# Redesigning a minibinder against a nucleotidyltransferase

The target was a nucleotidyltransferase from Ignavibacteriales, possibly a single domain of the full protein.

Target sequence: MSTDTIKEKIEKNKPEIAEKFFVKEIGLFGSYVRNEQTPKSDLDVLVDFYKPIGWDVVDLQDYLQKLLGVKVDLVLKKGLIRNKKLWKLVKQEVLYV

Its binding site comprised a helical stretch (Trp55 to Gln61) preceded by the loop residue Gly54, a strand (Asp73 to Leu76), and a second helical segment bearing Gly79, Leu80 and Arg82. The binder was a 63-residue miniprotein.

Starting binder sequence: GLYRFRKGDNVEDQKERIRILRLLKEVDPKLYKELKAIYNKYGEVAVIYDEDNGKFYPYPQLQ

This is the structural model for those sequences.
């Protein structure tokens, strides 16, 4: 599945994602953005929330995997920014949807 | 080991938290549902994961 197709599917469902899971921002990074993905690559997804959703993060991950048909590595922005070195790398390539 | 889930927790260990919750859902969906209800009602819950046997056990009341 191409990165453009993934973006399109997320864009079409963005209102539900935002309303059901309180998602403020959603973006792609990693191998799919760099066009280095293989069929076995996980899709790296960066999210930030209007409010903490706690346990429901598992439901969000399941929703995205079902929607996109690929394994999703869901990364929470607030956790990522505490790792300044990694955040700098991700920030430079993230493709917000 | 012992895994605690509290609303408002620091997000530094979110990958491990997600892994354990997903594993709990896969291994023991009945316990997963029960503990999620406790978490939603009381704002926190704990579970024991026995890595050697691949099993989850409810944690008794916090002391």
């Amino acid at each position: 599945m191409s990165t453009d197709t993934i973006k399109e599917k997320i864009e079409k469902n963005k209102p539900e994602i935002a309303e059901k899971f309180f998602v403020k921002e959603i973006g792609l990074f990693g191998s799919y953005v760099r066009n280095e993905q293989t069929p076995k690559s996980d899709l790296d997804v960066l999210v930030d929330f209007y409010k903490p959703i706690g346990w429901d993060v598992v439901d969000l991950q399941d929703y995205l995997q079902k929607l996109l048909g690929v394994k999703v590595d869901l990364v929470l922005k607030k956790g990522l920014i505490r790792n300044k070195k990694l955040w700098k790398l991700v920030k430079q390539e993230v493709l917000y949807v | 080991g012992l895994y605690r889930f509290r609303k408002g927790d620091n997000v530094e260990d979110q990958k491990e938290r997600i892994r354990i919750l997903r594993l709990l859902k896969e291994v023991d969906p009945k316990l997963y549902k029960e503990l999620k209800a406790i978490y939603n009602k009381y704002g926190e819950v704990a579970v024991i994961y026995d890595e050697d046997n691949g099993k989850f056990y409810p944690y008794p009341q916090l002391q």

Every structure and outcome described here was predicted by computation, and none was measured. Each trial modified the best design so far, called the template, and was compared with it. Substitutions always refer to the binder.

## Trial 1

E12Q+L21Q altered the binder's first helix, where Glu12 had grazed target Arg82 and Leu21 had rested against target Trp55 and Val58. The variant ranked worse and was dropped. It could not be placed reliably on the target, so its contacts were unknown. A polar amide may have suited the hydrophobic surroundings of position 21 poorly, although the lost charge at position 12 could also have mattered.

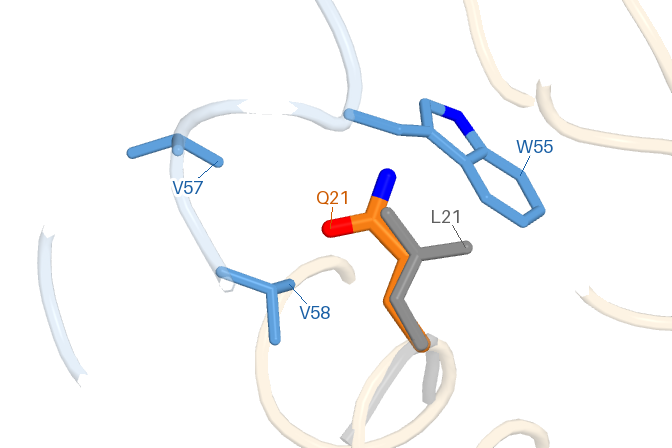
L21Q beside target Trp55, Val57 and Val58, with the old side chain in gray, the new one in orange and target residues in blue. In every panel, a dashed line is a polar contact in that particular model; the description keeps to bonds found in a majority of the models.

## Trial 2

In Q14A+I18R+L24F+K36R, the outgoing Gln14 had touched target Leu76, Ile18 target Val57, and Leu24 target Trp55. Binder Lys36 had lain against target Trp55 while forming salt bridges with Asp56 and Asp59. The predicted effect was negative, and the template stayed. No dependable binding arrangement emerged. Placing a charged arginine against target Val57 was one plausible cost among several.

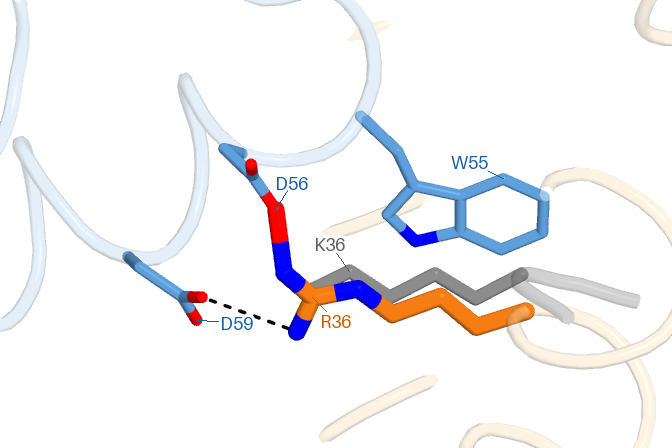
K36R near target Trp55, Asp56 and Asp59.

## Trial 3

K15E+R22K+Y32D+Y39V involved both binder helices. Lys15 had paired with target Asp73, and Arg22 with target Gln61 and Asp62. Binder Tyr32 and Tyr39 had flanked target Trp55, with Tyr32 also hydrogen bonding to it.

The variant underperformed in silico and was discarded, its position on the target uncertain. Reversing the charge opposite Asp73 and removing aromatic cover from Trp55 could each have contributed.

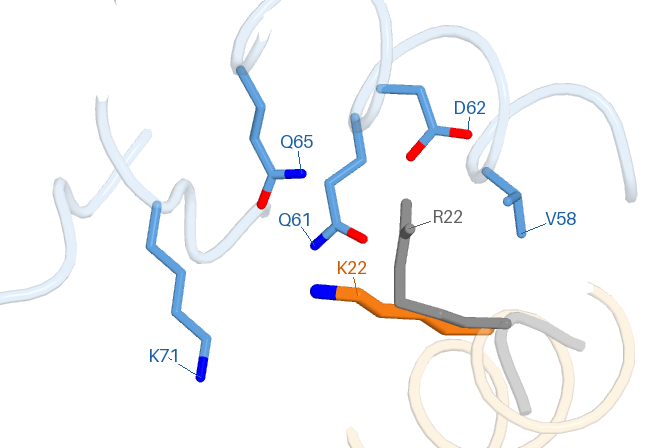
R22K near target Val58, Gln61 and Asp62.

## Trial 4

D9E lengthened an acidic side chain in a binder loop, where Asp9 had made no lasting contact with the target. The design ranked about the same, and the template was retained. Glu9 also stayed clear of the target, so the extra methylene apparently had nothing to engage.

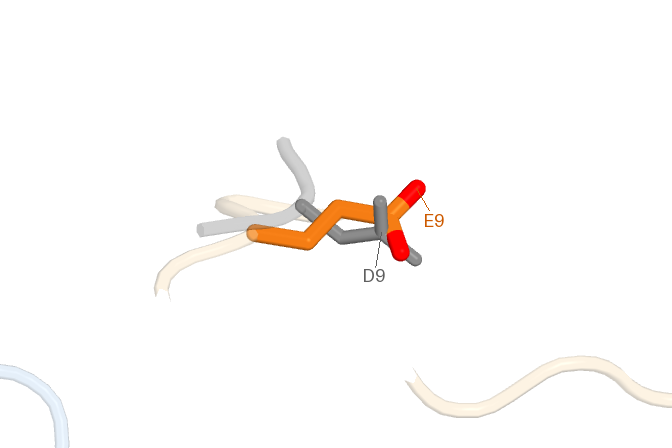
D9E, with no target residue near enough to be drawn.

## Trial 5

G8P+K33R replaced a loop glycine and a lysine in the second helix, neither of which had consistently touched the target. This design was predicted to bind more tightly and became the template.

The new residues also lay outside the interface, but contacts shifted elsewhere. Binder Gln14 gained a hydrogen bond to the backbone of target Leu76, Tyr32 redirected its hydrogen bond to the backbone of target Trp55, and Lys25 lost its salt bridge to target Asp62. Proline may have stiffened the loop, although neither substitution was tested alone.

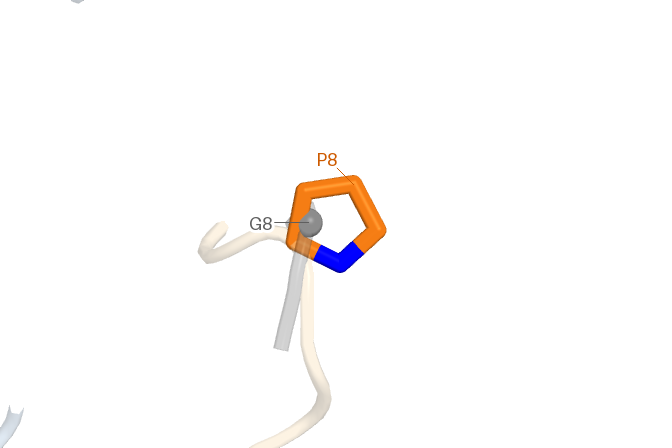
G8P with the two binders superimposed and no target residue near enough to be drawn.

## Trial 6

Q14F exchanged an amide for an aromatic ring in the first helix. Gln14 had leaned on target Leu76 and hydrogen bonded to its backbone. The modelled interaction got stronger, and Phe14 was carried forward.

The ring spread across target Val57, Leu74, Val75 and Leu76. Nearby, binder Val11 reached target Leu76, Ile18 reached target Leu74, and Glu12 formed a salt bridge with target Arg82. Covering the hydrophobic patch between the target's helix and strand probably outweighed the loss of the backbone hydrogen bonds from binder positions 14 and 32.

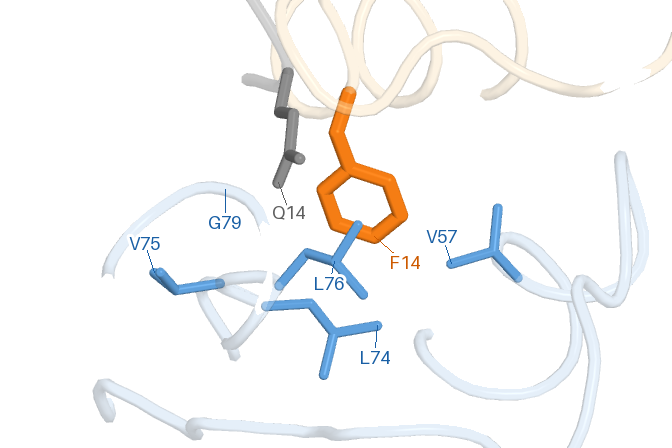
Q14F beside target Val57, Leu74, Val75 and Leu76.

## Trial 7

F14D+L24F+K36N changed Phe14 on that patch, together with Leu24 and Lys36, which had both touched target Trp55. Lys36 had also paired with target Asp56 and Asp59. The variant was predicted to bind more weakly and was set aside.

Binder Phe24 and Asn36 still met Trp55, but those salt bridges were gone, and Asp14 made no stable contact. Binder Val11 and Ile18 also let go of target Leu76 and Leu74, respectively. Both the uncovered patch and the lost charge pairing were likely costs.

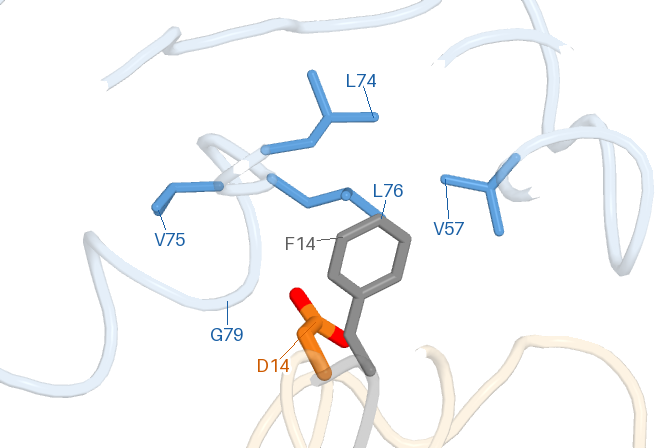
F14D beside target Val57, Leu74, Val75 and Leu76.

## Trial 8

Before V11A+F14M+K36R+Y39Q, binder Val11 had contacted target Leu76 and Arg82, and Phe14 had covered the hydrophobic patch. Binder Lys36 and Tyr39 had bordered target Trp55, the lysine also pairing with target Asp56 and Asp59.

The variant ranked far worse, leaving the template unchanged, and had no credible placement on the target. Shrinking Val11 and removing aromatic rings may have eroded packing at both the patch and Trp55.

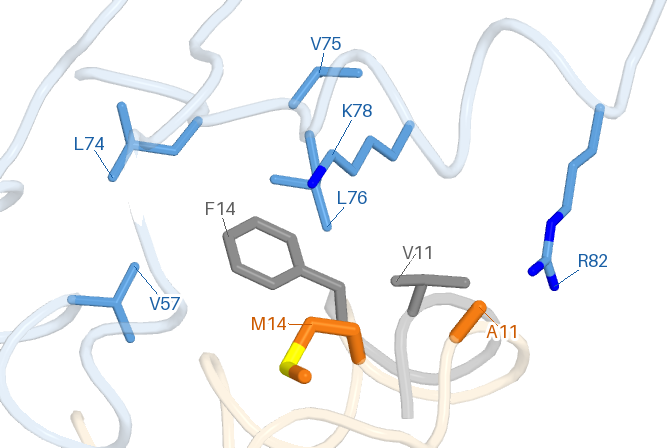
V11A and F14M near target Val57, Leu76 and Arg82, with the two binders superimposed.

## Trial 9

D9E was tried on the current template, in which Asp9 had formed a hydrogen bond to the backbone of target Gly54. The variant outperformed the template in silico and replaced it.

Glu9 rested against Gly54 without that hydrogen bond, an exchange that did not clearly explain the gain. The contrast with trial 4 suggested that the effect depended on the intervening substitutions, after which the loop lay within reach of the target.

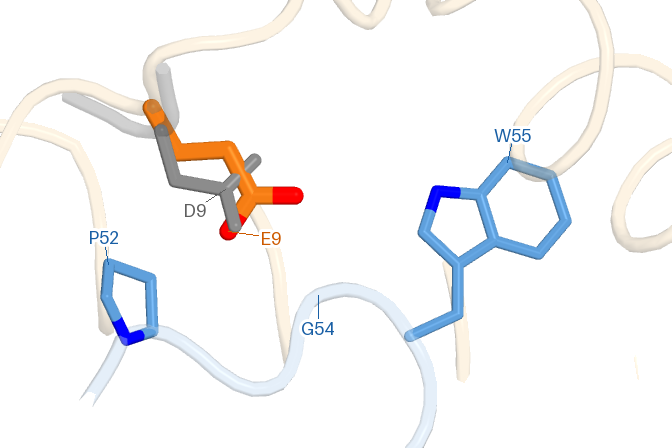
D9E near target Pro52, Gly54 and Trp55.

## Trial 10

F5D+F14M+I18E+L21Y replaced a set of hydrophobic binder residues. Phe5 had touched target Trp55, Phe14 the patch, Ile18 target Val57 and Leu74, and Leu21 target Trp55 and Val58. The predicted effect was strongly negative, and the variant was abandoned.

Its binding geometry could not be resolved. Carboxylates are costly to bury, so Asp5 and Glu18 were plausible culprits, especially near the target's own acidic residues.

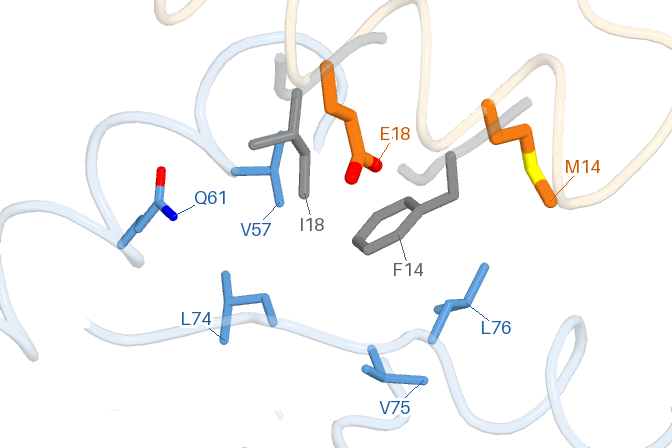
F14M and I18E near target Val57, Gln61, Leu74 and Leu76, with the two binders superimposed.

## Trial 11

I18L+R22S+V27I fell within the first helix. Ile18 had contacted target Val57 and Leu74, whereas Val27 had lain away from the target. Binder Arg22 had hydrogen bonded to target Gln61 and the Val58 backbone, and paired with Asp62. The design ranked better, and all three substitutions were kept.

Leu18 retained the isoleucine's partners and added target Val58 and Gln61. Ser22 kept only the hydrogen bond to Gln61. Binder Lys25 settled against target Val58, while Phe14 lost touch with target Val75. Leucine, which branches farther from the backbone, may have fitted this surface better, but its contribution was not isolated.

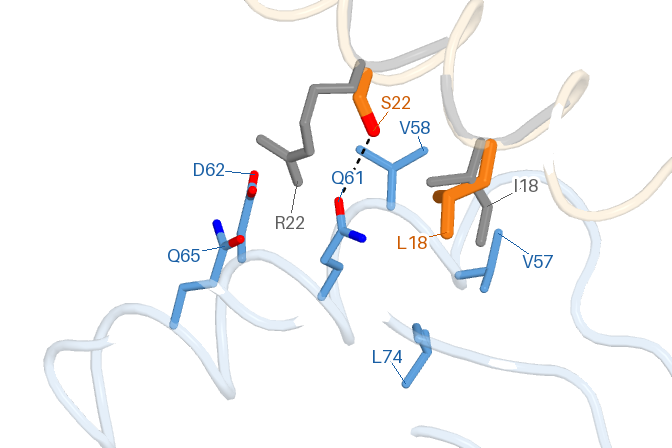
I18L and R22S near target Val57, Val58, Gln61, Asp62 and Leu74.

## Trial 12

Y42E placed an acid in the second helix, where Tyr42 had had no regular partner on the target. Predicted binding was essentially unchanged, and the substitution was not adopted. Glu42 likewise stayed off the interface, which probably explained the tolerance, although binder Glu12 stopped packing against target Arg82.

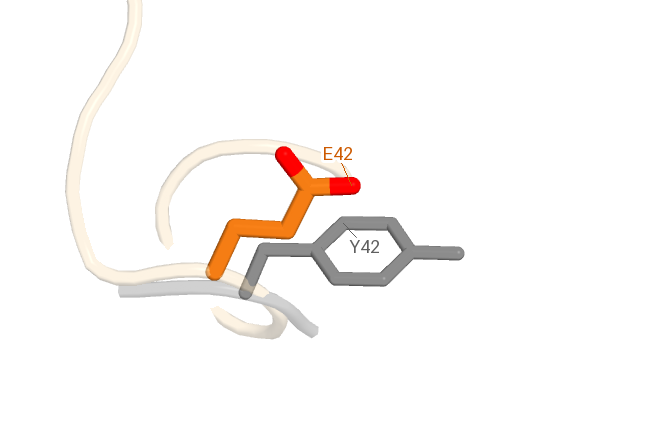
Y42E, with no target residue near enough to be drawn.

## Trial 13

Of the binder residues replaced in R4I+R17Q+S22T+Y59D, only Ser22 had steadily engaged the target, through its hydrogen bond to Gln61. The modelled interaction got stronger, making this design the template.

Thr22 merely brushed target Val58 and Gln61, and the other new residues made no persistent contact. Binder Val11 moved from target Leu76 and Arg82 to Val75 and Leu80. These contacts offered no clear explanation, and an indirect effect on the binder's fold or orientation was possible.

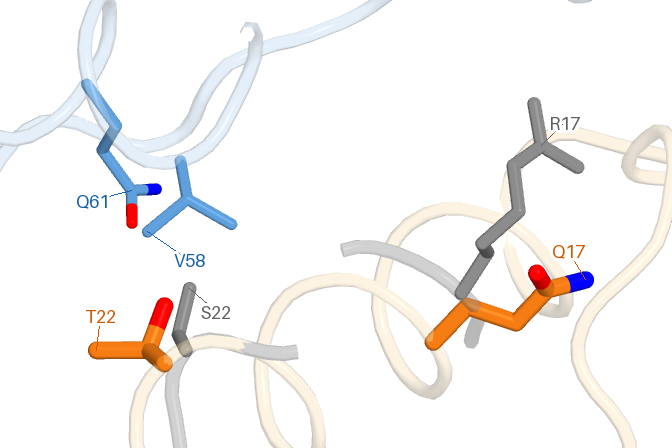
S22T and R17Q, with target Val58 and Gln61.

## Trial 14

F5Y+L21Q+K25R addressed the target's Trp55 helix. Binder Phe5 had touched Trp55, Leu21 had touched Trp55 and Val58, and Lys25 had paired with target Asp59. The variant underperformed by a wide margin in silico and was not kept.

Tyr5 and Gln21 preserved their predecessors' partners, and Arg25 even added packing on target Val58 and a salt bridge to Asp62. However, binder Tyr32 lost its hydrogen bond to the Trp55 backbone. The added contacts may not have repaid the cost of putting polar groups against hydrophobic surface. Trial 1 had also included L21Q, which pointed to that substitution without isolating it.

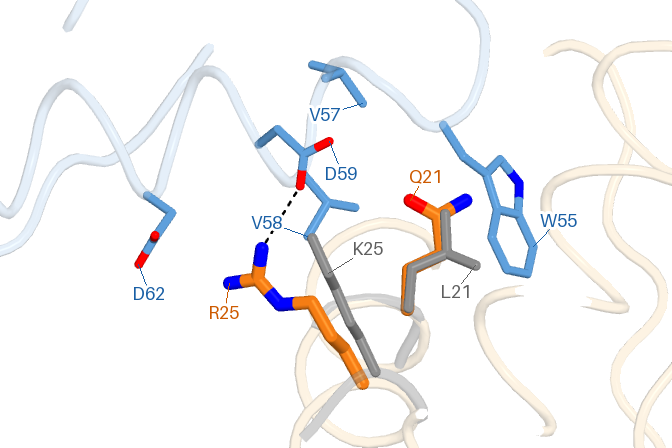
K25R and L21Q near target Trp55, Val58, Asp59 and Asp62.

## Trial 15

In F14N+L18I+Y32F, the outgoing Phe14 had covered target Val57 and Leu76, and Leu18 had met target Val57, Val58, Gln61 and Leu74. Binder Tyr32 had lain against target Trp55 and hydrogen bonded to its backbone. The design was predicted to bind much more weakly, so the template stood.

Asn14 had no stable partner, Ile18 only skimmed target Gln61 and Leu74, and binder Val11 left target Val75 and Leu80. Phe32 still touched Trp55 but lacked the hydroxyl for hydrogen bonding. Loss of packing along the first helix was the likeliest cause.

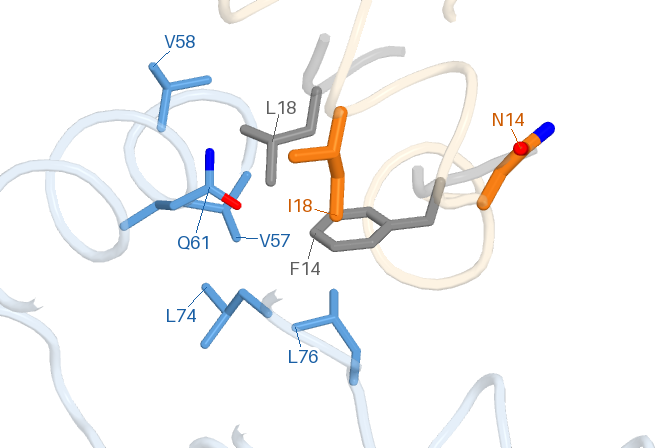
L18I and F14N near target Val57, Val58, Gln61, Leu74 and Leu76.

## Trial 16

F14L put an aliphatic side chain in place of the ring that had spanned target Val57 and Leu76. The modelled interaction got much weaker, and Phe14 was retained.

Leu14 reached Leu76 but not Val57. Binder Leu18 also lost contact with target Gln61, and Tyr32 lost its hydrogen bond to the target Trp55 backbone. This single substitution suggested that hydrophobicity alone was insufficient, and that the ring's size and shape mattered.

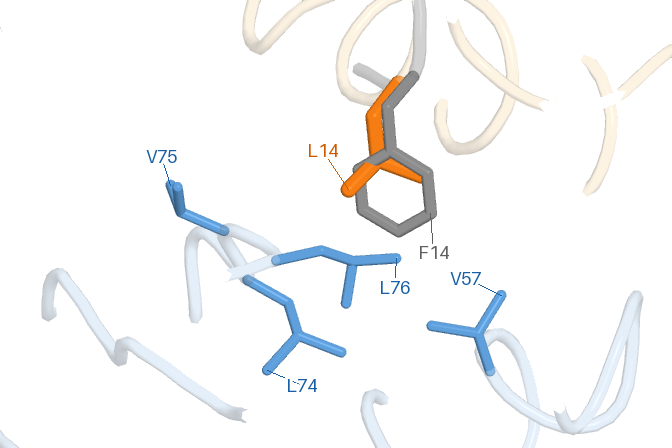
F14L beside target Val57, Leu74, Val75 and Leu76.

## The resulting design

The best design came from trial 13 and carried R4I+G8P+D9E+Q14F+R17Q+I18L+R22T+V27I+K33R+Y59D. It ranked far better than the starting binder, and its interface was predicted with confidence.

Final binder sequence: GLYIFRKPENVEDFKEQLRILTLLKEIDPKLYRELKAIYNKYGEVAVIYDEDNGKFYPDPQLQ

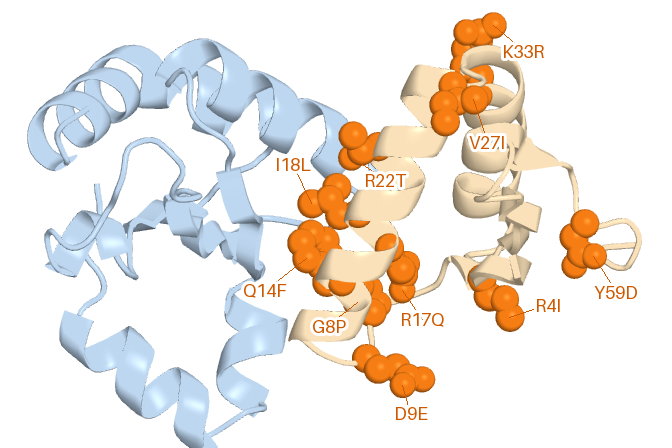
The final complex, with the target in pale blue, the binder in pale orange and side chains that differ from the start as orange spheres.

## What the predictions favored

The predictions favored close hydrophobic cover of two target regions. Target Trp55 was enclosed by binder Phe5, Leu21, Tyr32, Leu35, Lys36, Tyr39 and Val45, with Tyr32 also hydrogen bonding to its backbone. The patch between the target's helix and strand favored phenylalanine at binder position 14, the best-supported preference, flanked by aliphatic Val11 and Leu18.

Around these regions, binder Lys15, Lys25 and Lys36 offered positive charges to target Asp73, Asp59 and Asp56, respectively, while the backbone of binder Glu9 hydrogen bonded to target Arg82. Binder position 22 tolerated small polar side chains.

The predictions argued against smaller or polar residues at binder position 14. Less conclusively, because the substitutions came in groups, they disfavored charges at positions 5 and 18, polar residues at 21, loss of the rings at 32 and 39, and loss of positive charge at 15 and 36.